One glutamine gave this site its character. It sat in a helix of the target, and three polar side chains of the binder converged on it, while greasy side chains filled the ground nearby. The target was a nuclear transport factor 2 family protein from Bacteroidota, and the sequence shown may be only one domain of it. The binder was a nanobody. Every structure and every binding effect described here was computed, not measured.

Target sequence: MATNTHLLKKISEEFAKGNLEFSRDYLADDVKWSILGNDTIIGKEQVLEVSKMLQLQSFPVITIKNVVSEGDFVIVESTGEAKTKNGKPYNQTYCDVFWFNNENLQEITTYLDTVLIKEALADS

Starting nanobody, the first baseline: QVQLQESGGGLVQAGGSLRLSCAASGTIGSIYIAGWYRQAPGKEREFVATINSGGSTKYADSVKGRFTISRDNAKNTVYLQMNSLKPEDTAVYYCAVLLSGNILRAYWGQGTQVTVSS

Folding the sequences together gives this model.
Amino acid sequence: MATNTHLLKKISEEFAKGNLEFSRDYLADDVKWSILGNDTIIGKEQVLEVSKMLQLQSFPVITIKNVVSEGDFVIVESTGEAKTKNGKPYNQTYCDVFWFNNENLQEITTYLDTVLIKEALADS
Amino acid sequence: QVQLQESGGGLVQAGGSLRLSCAASGTIGSIYIAGWYRQAPGKEREFVATINSGGSTKYADSVKGRFTISRDNAKNTVYLQMNSLKPEDTAVYYCAVLLSGNILRAYWGQGTQVTVSS
């Protein structure tokens, strides 16, 4: 179980930073990804597609703050830094909750500041 | 129901230009992220260009300097200006979007054929 803890943390950190090459083989076929206020997507290929679209933008640049684990859960707190087209800072804080079934990532729930998203879209 | 309609494909000689359009209708929000992807026969679909709601763009190395992605927010439409076309650019081009109403769901167009003859 200690070896699994290191692996689970690594999978979670790489997913949160958008590095899907490492995490890809650990996604359950029916993995779920939810963001508060949005619909949940289900399926490994859908999660990988959306993640790649987000990663290709390199937006925002993610810095890991804290990673904690207990049992089959890993929680990653991170910040994302970016600028709007007008040069104003866009600084988001994320909390991603990862639930594993053995070594397969089964559920991902992302919490973020929805007011910042609405304001950033309004400036466009 | 969200629908994406690509247009502007066709046959063009090497060195020529085409402009692709992708119009989103029935949307549950503005375009958050849009992109163009392409698939040649027998190959995997590959990334071409992307643009976000703030106007930031990224391009595949193979098209950088020749292709320009842009958007018209009022029309919920994304464009791909393709200049200096090469036979290697021959593919079906697909538009894909993430909408602000649900940024975890990707919507894909049906594709438009671009054929570049030597």
């Amino acid at each position: 179980m200690a070896t699994n803890t290191h692996l689970l943390k690594k999978i979670s950190e790489e997913f949160a930073k958008g590095n899907l090459e490492f995490s890809r083989d650990y996604l359950a076929d029916d993995v779920k990804w939810s963001i508060l206020g949005n619909d949940t997507i289900i399926g490994k290929e859908q999660v990988l597609e959306v993640s790649k679209m987000l990663q290709l933008q390199s937006f925002p640049v993610i810095t890991i703050k804290n990673v904690v684990s207990e049992g089959d859960f890993v929680i990653v707190e991170s910040t994302g830094e970016a600028k709007t087209k007008n040069g104003k800072p866009y600084n988001q804080t994320y909390c991603d909750v990862f639930w594993f079934n053995n070594e397969n990532l089964q559920e991902i729930t992302t919490y973020l500041d929805t007011v910042l998203i609405k304001e950033a879209l309004a400036d466009s | 129901q969200v629908q994406l309609q690509e247009s502007g494909g066709g046959l063009v000689q090497a060195g020529g230009s085409l402009r692709l359009s992708c119009a989103a209708s029935g949307t549950i929000g503005s375009i958050y992220i849009a992109g163009w992807y392409r698939q040649a026969p027998g190959k995997e679909r590959e990334f071409v260009a992307t643009i976000n709601s703030g106007g930031s763009t990224k391009y595949a190395d193979s098209v950088k300097g020749r292709f320009t992605i842009s958007r018209d927010n009022a029309k919920n439409t994304v464009y791909l200006q393709m200049n200096s076309l090469k036979p290697e650019d021959t593919a079906v081009y697909y538009c894909a979007v993430l909408l602000s109403g649900n940024i975890l769901r990707a919507y894909w167009g049906q594709g438009t054929q671009v054929t570049v003859s030597s």

Residues were numbered sequentially along each chain, not by an antibody scheme. The glutamine was the target's Q57. Binder residues T50 and N52 hydrogen-bonded to it, and the K58 side chain reached its backbone. Around it, binder residues I33, F47 and L98 covered the target's M53, L54 and L56. At the other end of the site, the CDR3 loop met the target's N38 and D39 and the strand residues I35 and I41.

The first round tested N102G in CDR3. The old N102 side chain lay against the target's D39 and hydrogen-bonded to both its side chain and its backbone. Despite that, the mutation was predicted to be beneficial, and G102 entered the baseline. The pose shifted: the backbone of G102 now bonded to D39 and to the backbone of T40, while S100 and the backbone of G101 also reached D39. Glycine, having no side chain, probably let the loop settle closer to this acidic corner.

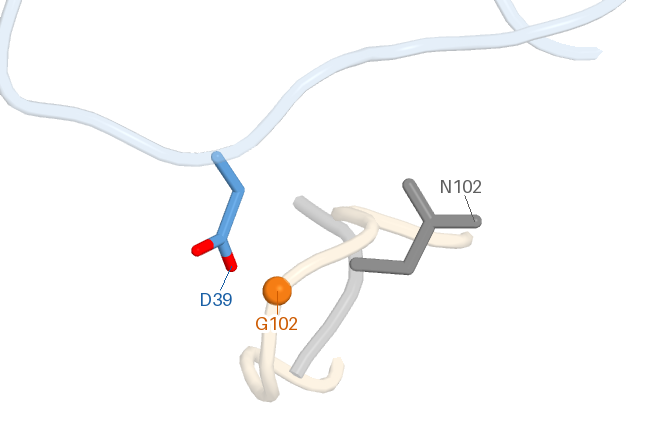
The N102G mutation beside the target's D39, with the old side chain in gray, the new residue in orange and the target residue in blue. Each close-up shows one of several predicted models, with close polar atoms joined by dashes; the discussion ignores those that don't recur across predictions.

The next round combined N52Q/S56D/R105S. N52 hydrogen-bonded to the target's Q57, S56 lightly touched Q57 and K85, and R105 lay along Q46. Predicted binding was strongly reduced, so the baseline stayed as it was. Q52 still rested against Q57 but lost the hydrogen bond, and neither D56 nor S105 made a lasting contact, even though D56 carried a charge opposite to that of K85. The backbone bonds from G101 and G102 to D39 vanished too. Lost polar contacts probably mattered, but the three changes could not be separated.

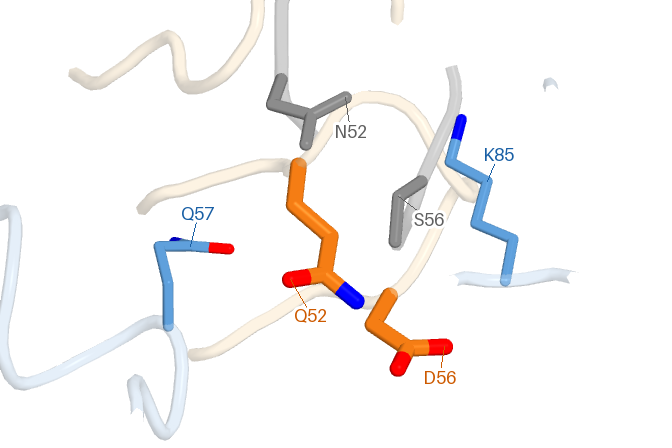
N52Q and S56D in CDR2, shown with the target's Q57 and K85.

G102Y/I103L/R105Q came next, all in CDR3. In the baseline, G102 made its backbone bonds to D39 and T40, I103 covered T40 and I42, and R105 lay along Q46. This triple scored below the baseline and was not kept. Y102 only grazed T40 and lost both backbone bonds, L103 kept the contacts of I103, and Q105 touched Q46 lightly. A bulky tyrosine in place of glycine may have pushed the loop away, though the round did not isolate it.

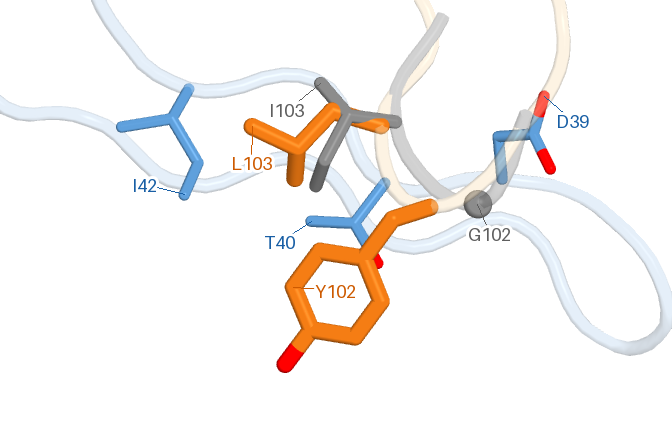
G102Y and I103L in CDR3, near the target's D39, T40 and I42.

The following round carried L98M/S100N/L104I. L98 filled a pocket formed by the target's V50, M53 and L54; S100 hydrogen-bonded to D39; L104 covered D39, I41 and V50 and paired with T40 through its backbone. Predicted binding was essentially unchanged, and the baseline stood. All three replacements kept the contacts of the residues they replaced, and N100 added some surface against D39. Swapping like for like in size and polarity probably explains the flat result.

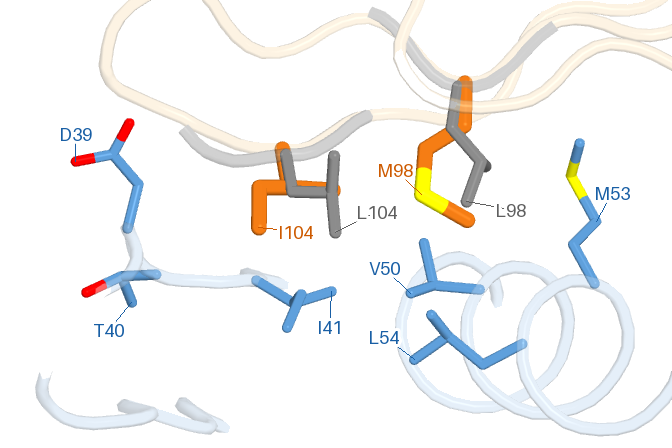
L98M and L104I in CDR3, with the target's D39, T40, I41, V50, M53 and L54.

A96V was tested alone. A96, at the start of CDR3, brushed the target's M53. The mutation was predicted to be neutral, so A96 remained. V96 did settle firmly against M53, and I33 reached M53 as well, but Y37 lost its contact with L56 and L98 its contact with L54. The small nonpolar gain was probably offset by those losses.

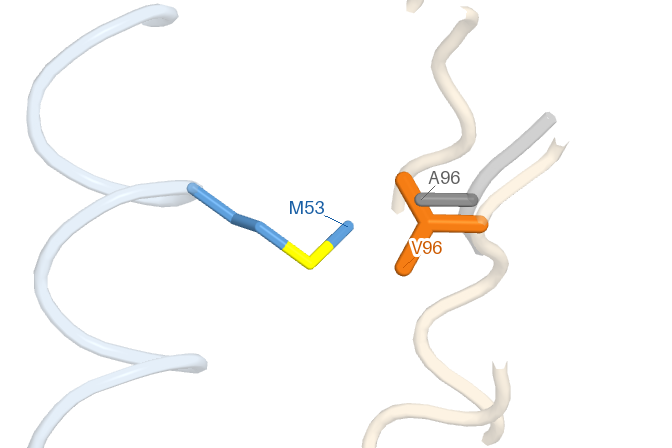
A96V at the base of CDR3, facing the target's M53.

G54I then placed a large nonpolar side chain in CDR2, where G54 had only skimmed the target's K85. Predicted affinity stayed about level, and G54 was retained. I54 now lay against L121 and S124, near the end of the target chain, while A106 and W108 let go of M53. Greasy contact added at this edge seems to have bought little.

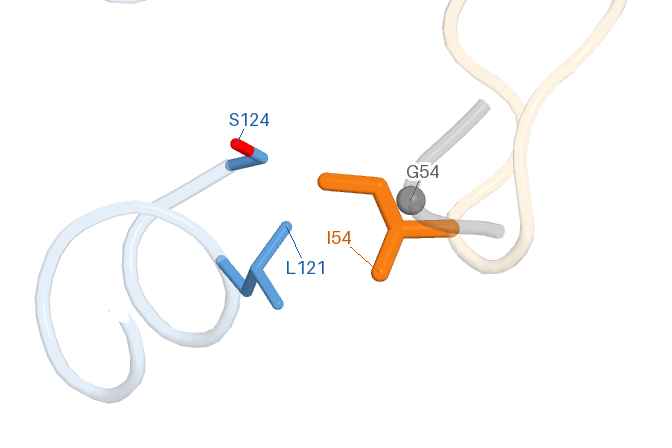
G54I in CDR2, with the target's L121 and S124.

L98T returned to the pocket of V50, M53 and L54, which L98 had filled. Computed binding went down sharply, and L98 stayed. The model could not place the variant reliably, so no new contacts can be described. Threonine is smaller and more polar than leucine, a poor match for a nonpolar pocket, and that is the likely reason.

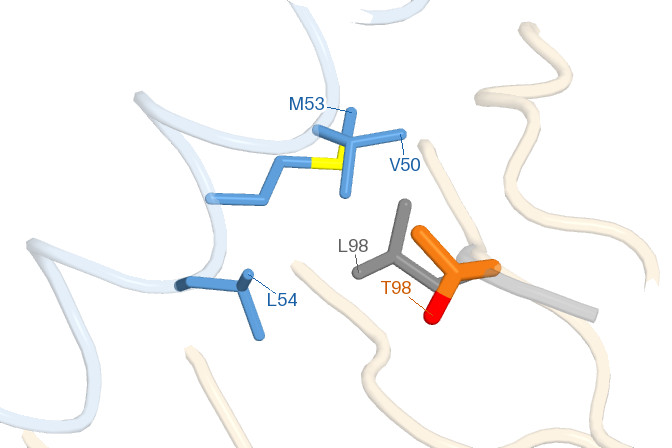
L98T laid onto the earlier pose, with the target's V50, M53 and L54.

R105Q was now tried by itself. R105 lay along the target's Q46 without a hydrogen bond. The change made no real difference to predicted binding, and arginine was kept. Q105 covered Q46 in the same way, which suggests that the positive charge contributed little here.

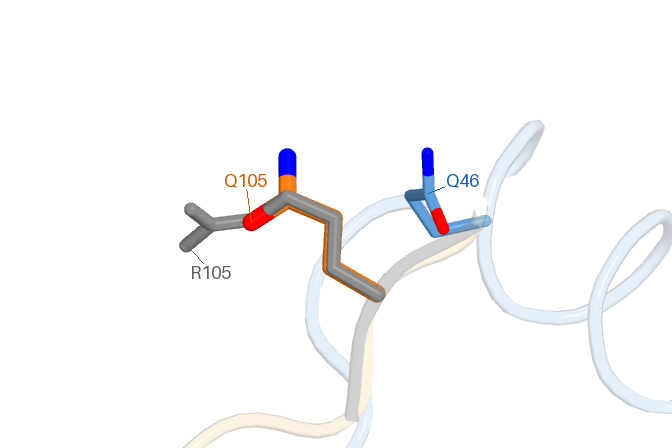
R105Q in CDR3, next to the target's Q46.

G101N/L104M/A106V altered three CDR3 positions together. G101 bonded to D39 through its backbone; L104 covered D39, I41 and V50 and paired with T40; A106 touched M53 and bonded to Q46 through its backbone. The triple scored above the baseline and replaced it, so N101, M104 and V106 were carried forward. N101 lost the bond to D39, M104 kept every contact of L104, and V106 spread over E49, V50 and M53. Elsewhere, S53 bonded to the backbone of L121 and N73 to D123. The larger nonpolar surface of V106 is a plausible contributor, but the credit belongs to the set.

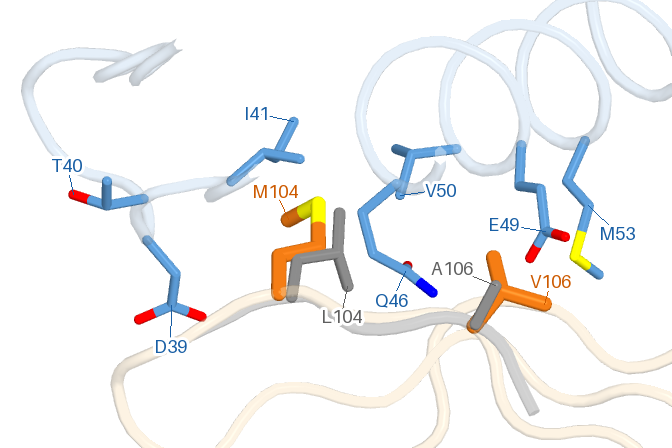
L104M and A106V in CDR3, among the target's D39, T40, I41, Q46, E49, V50 and M53.

G102N put the original asparagine back into this improved baseline, where G102 held D39 through its backbone. It was predicted to be strongly deleterious, and glycine stayed. N102 regained its hydrogen bonds to the side chain and backbone of D39, yet the pose shifted, and K58 lost its bond to the backbone of Q57, as S53 did to that of L121. More bonds to D39 evidently did not make up for the change. As before, a residue without a side chain seems to suit this spot.

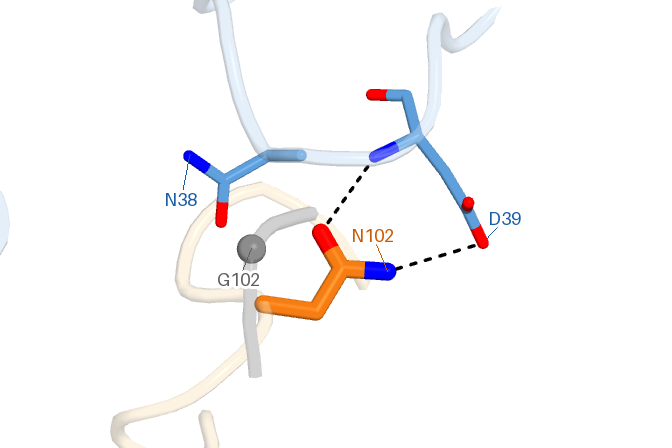
G102N in CDR3, near the target's N38 and D39.

T50P/G54A/R105D followed. T50 hydrogen-bonded to the target's Q57, G54 skimmed K85, L121, A122 and D123, and R105 lay along Q46. Predicted affinity fell steeply, and the triple was dropped. The modelled position was too uncertain to read any contacts from it. Proline has no hydroxyl with which to replace threonine's bond to Q57, a likely problem, though the other two changes may also have done harm.

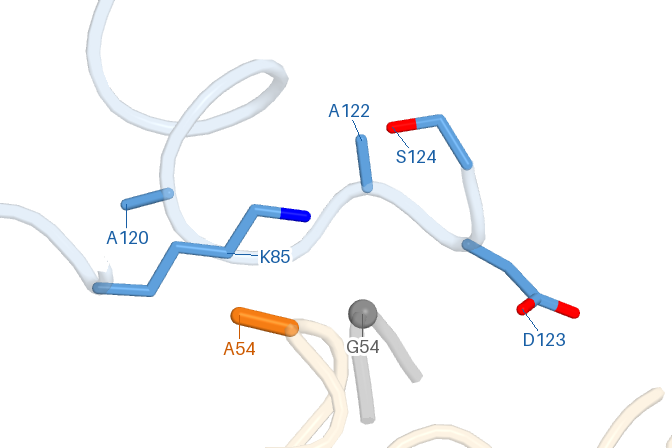
G54A laid onto the earlier pose, with the target's K85, A120, A122, D123 and S124.

S53I/G54M/A96F brought in three larger nonpolar side chains. S53 bonded to the backbone of the target's L121 and touched D123, G54 skimmed the same edge, and A96 brushed M53. Predicted binding was reduced, and the baseline held. I53 covered L121 and bonded to S124 through its backbone, M54 reached Y90, and F96 pressed on M53, while L98 lost its own contact with M53. Extra greasy surface may have disturbed the existing fit, but the three effects stayed tangled.

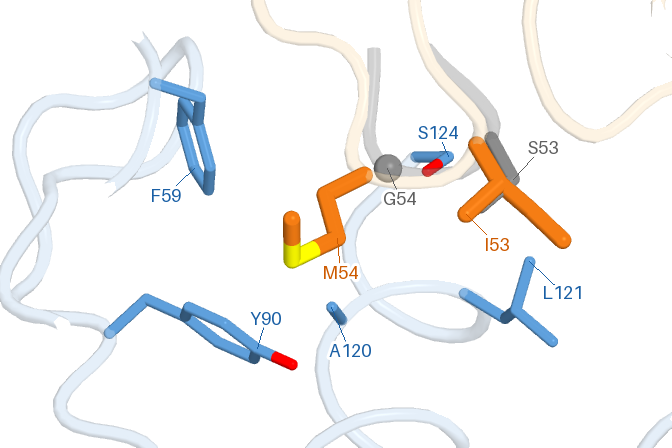
S53I and G54M in CDR2, with the target's F59, Y90, A120, L121 and S124.

I103T tested a CDR3 side chain that rested on the target's I42. The outcome was neutral, and I103 was kept. T103 made only light contact with D39, T40 and I42, so the nonpolar contact at this position was probably worth little.

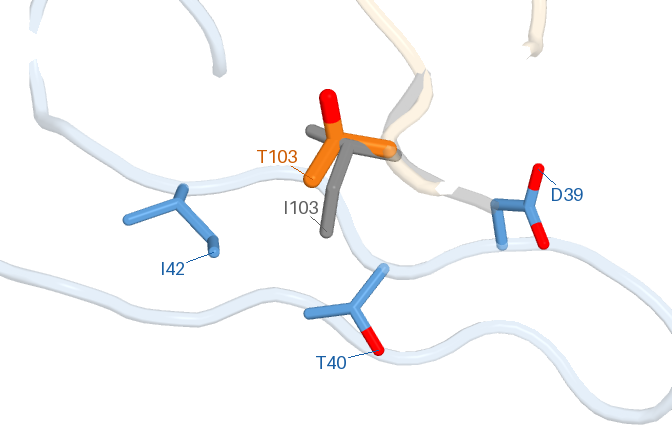
I103T in CDR3, close to the target's D39, T40 and I42.

I103F went the other way, putting a large aromatic ring where I103 had met I42. This too was predicted to be neutral, and isoleucine remained. F103 still covered I42; M104 gained N38 but lost V50, and the bond from N73 to D123 disappeared. The position seems to tolerate a range of sizes and polarities.

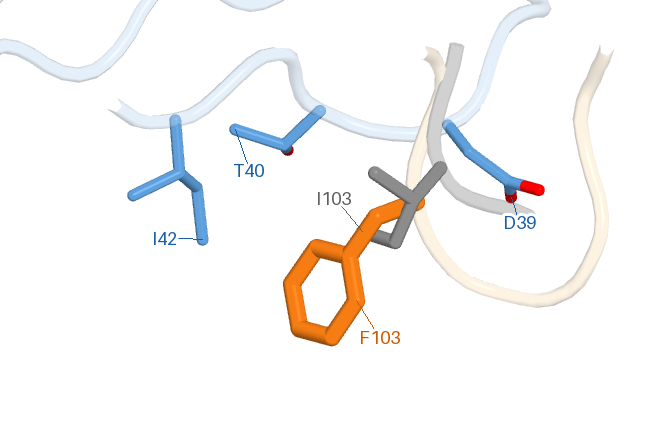
I103F in CDR3, beside the target's D39, T40 and I42.

L98F/N101K/I103P changed CDR3 at three points. L98 filled the pocket of V50, M53 and L54, N101 made no lasting contact, and I103 rested on I42. The combination scored far below the baseline and was rejected. F98 kept only V50, K101 still found no partner, and P103 merely grazed D39; the bonds from K58 to Q57 and from S53 to L121 were also lost. Phenylalanine's bulk may have suited the pocket badly, but proline could equally have upset the loop.

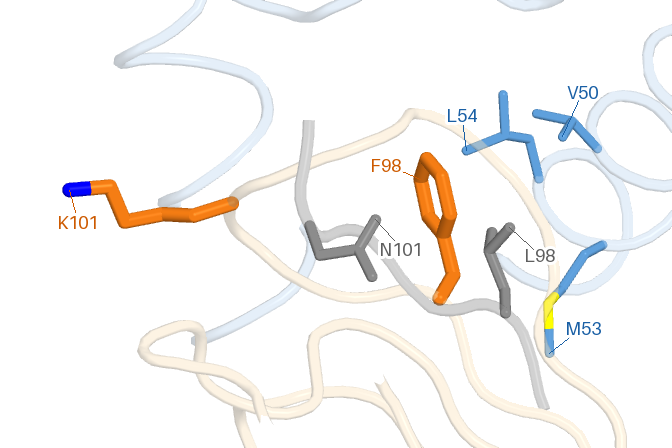
L98F and N101K in CDR3, with the target's V50, M53 and L54.

Y32R moved to CDR1, where Y32 lightly touched the target's N38 and D39. Computed binding went up, and R32 joined the baseline. The contacts do not fully explain it: R32 only grazed N38, the backbone of N101 gained a bond to D39, and S53 and N73 lost theirs to L121 and D123. A positive charge near acidic D39 is a reasonable guess at the cause.

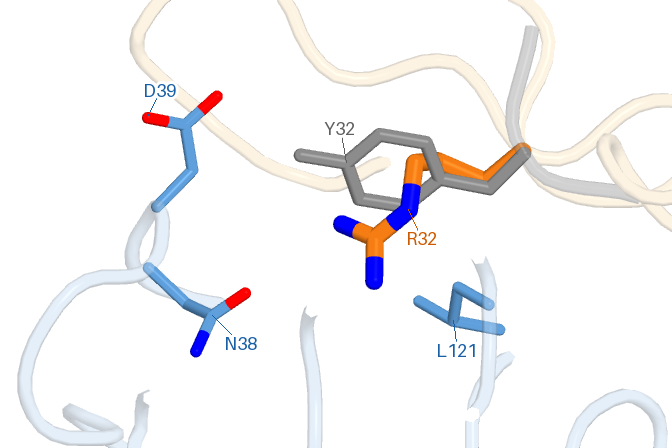
Y32R in CDR1, with the target's N38, D39 and L121.

R32L/M104Y/V106A then revised three positions at once. R32 grazed N38, M104 covered D39 and I41, and V106 spread over E49, V50 and M53. Predicted binding dropped heavily, and the baseline was left intact. L32 made no lasting contact; Y104 kept its neighbors and added a hydrogen bond to N38; A106 kept its backbone bond to Q46 but lost all three nonpolar contacts. The smaller alanine and the missing charge at 32 may both have counted, though neither was isolated.

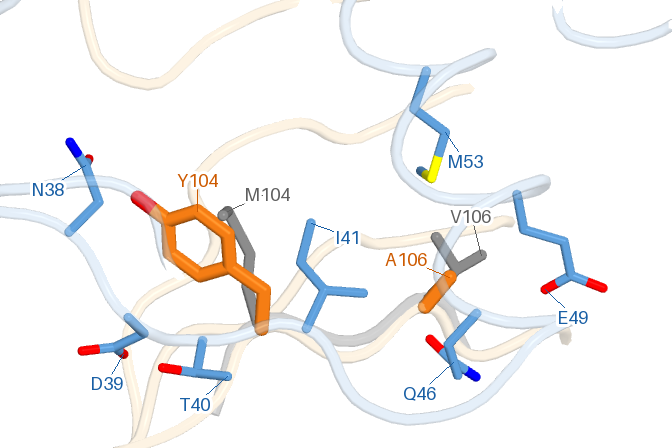
M104Y and V106A in CDR3, with the target's N38, D39, T40, I41, Q46, E49 and M53.

The best design overall was therefore the Y32R baseline, which carried R32, N101, G102, M104 and V106 and was predicted to bind far better than the start.

Best design: QVQLQESGGGLVQAGGSLRLSCAASGTIGSIRIAGWYRQAPGKEREFVATINSGGSTKYADSVKGRFTISRDNAKNTVYLQMNSLKPEDTAVYYCAVLLSNGIMRVYWGQGTQVTVSS

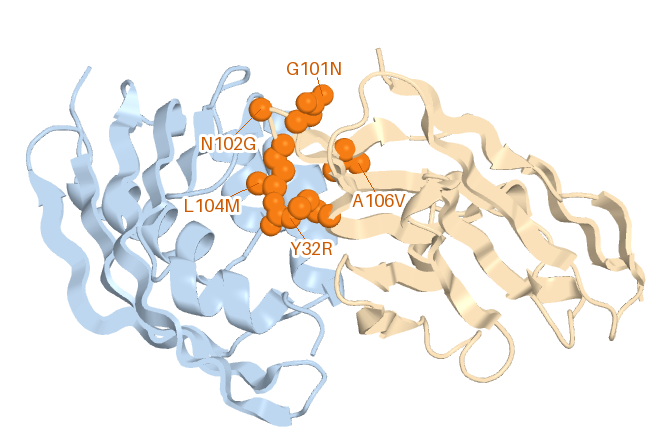
The whole final complex, with the target in pale blue, the nanobody in pale orange and the side chains that differ from the start as orange spheres.

Taken together, the predictions favored a binder that met this target in three ways. Around Q57, they favored small polar residues at 50 and 52 and a lysine at 58; the mutations tried at 50 and 52 came only in losing combinations, so that lesson is suggestive. Against V50, M53 and L54, position 98 called for a nonpolar side chain of leucine's size. Threonine there failed on its own, methionine passed within a neutral set, and phenylalanine appeared only in a poor one. Valine at 106 and an unbranched or branched nonpolar residue at 104 also fitted, again judged from combinations.

Near D39, the clearest preference was glycine at 102, supported by single changes in both directions, and arginine at 32 helped on its own. Positions 103 and 105 were forgiving: threonine or phenylalanine did at 103, and glutamine did at 105. What the predictions advised against was a side chain at 102, even one that bonded to D39, and a polar residue at 98. Proline at 50 or 103 and extra greasy bulk at 53, 54 and 96 were more doubtful risks, since the losses there came from combined mutations, and isoleucine at 54 or valine at 96 alone was neutral.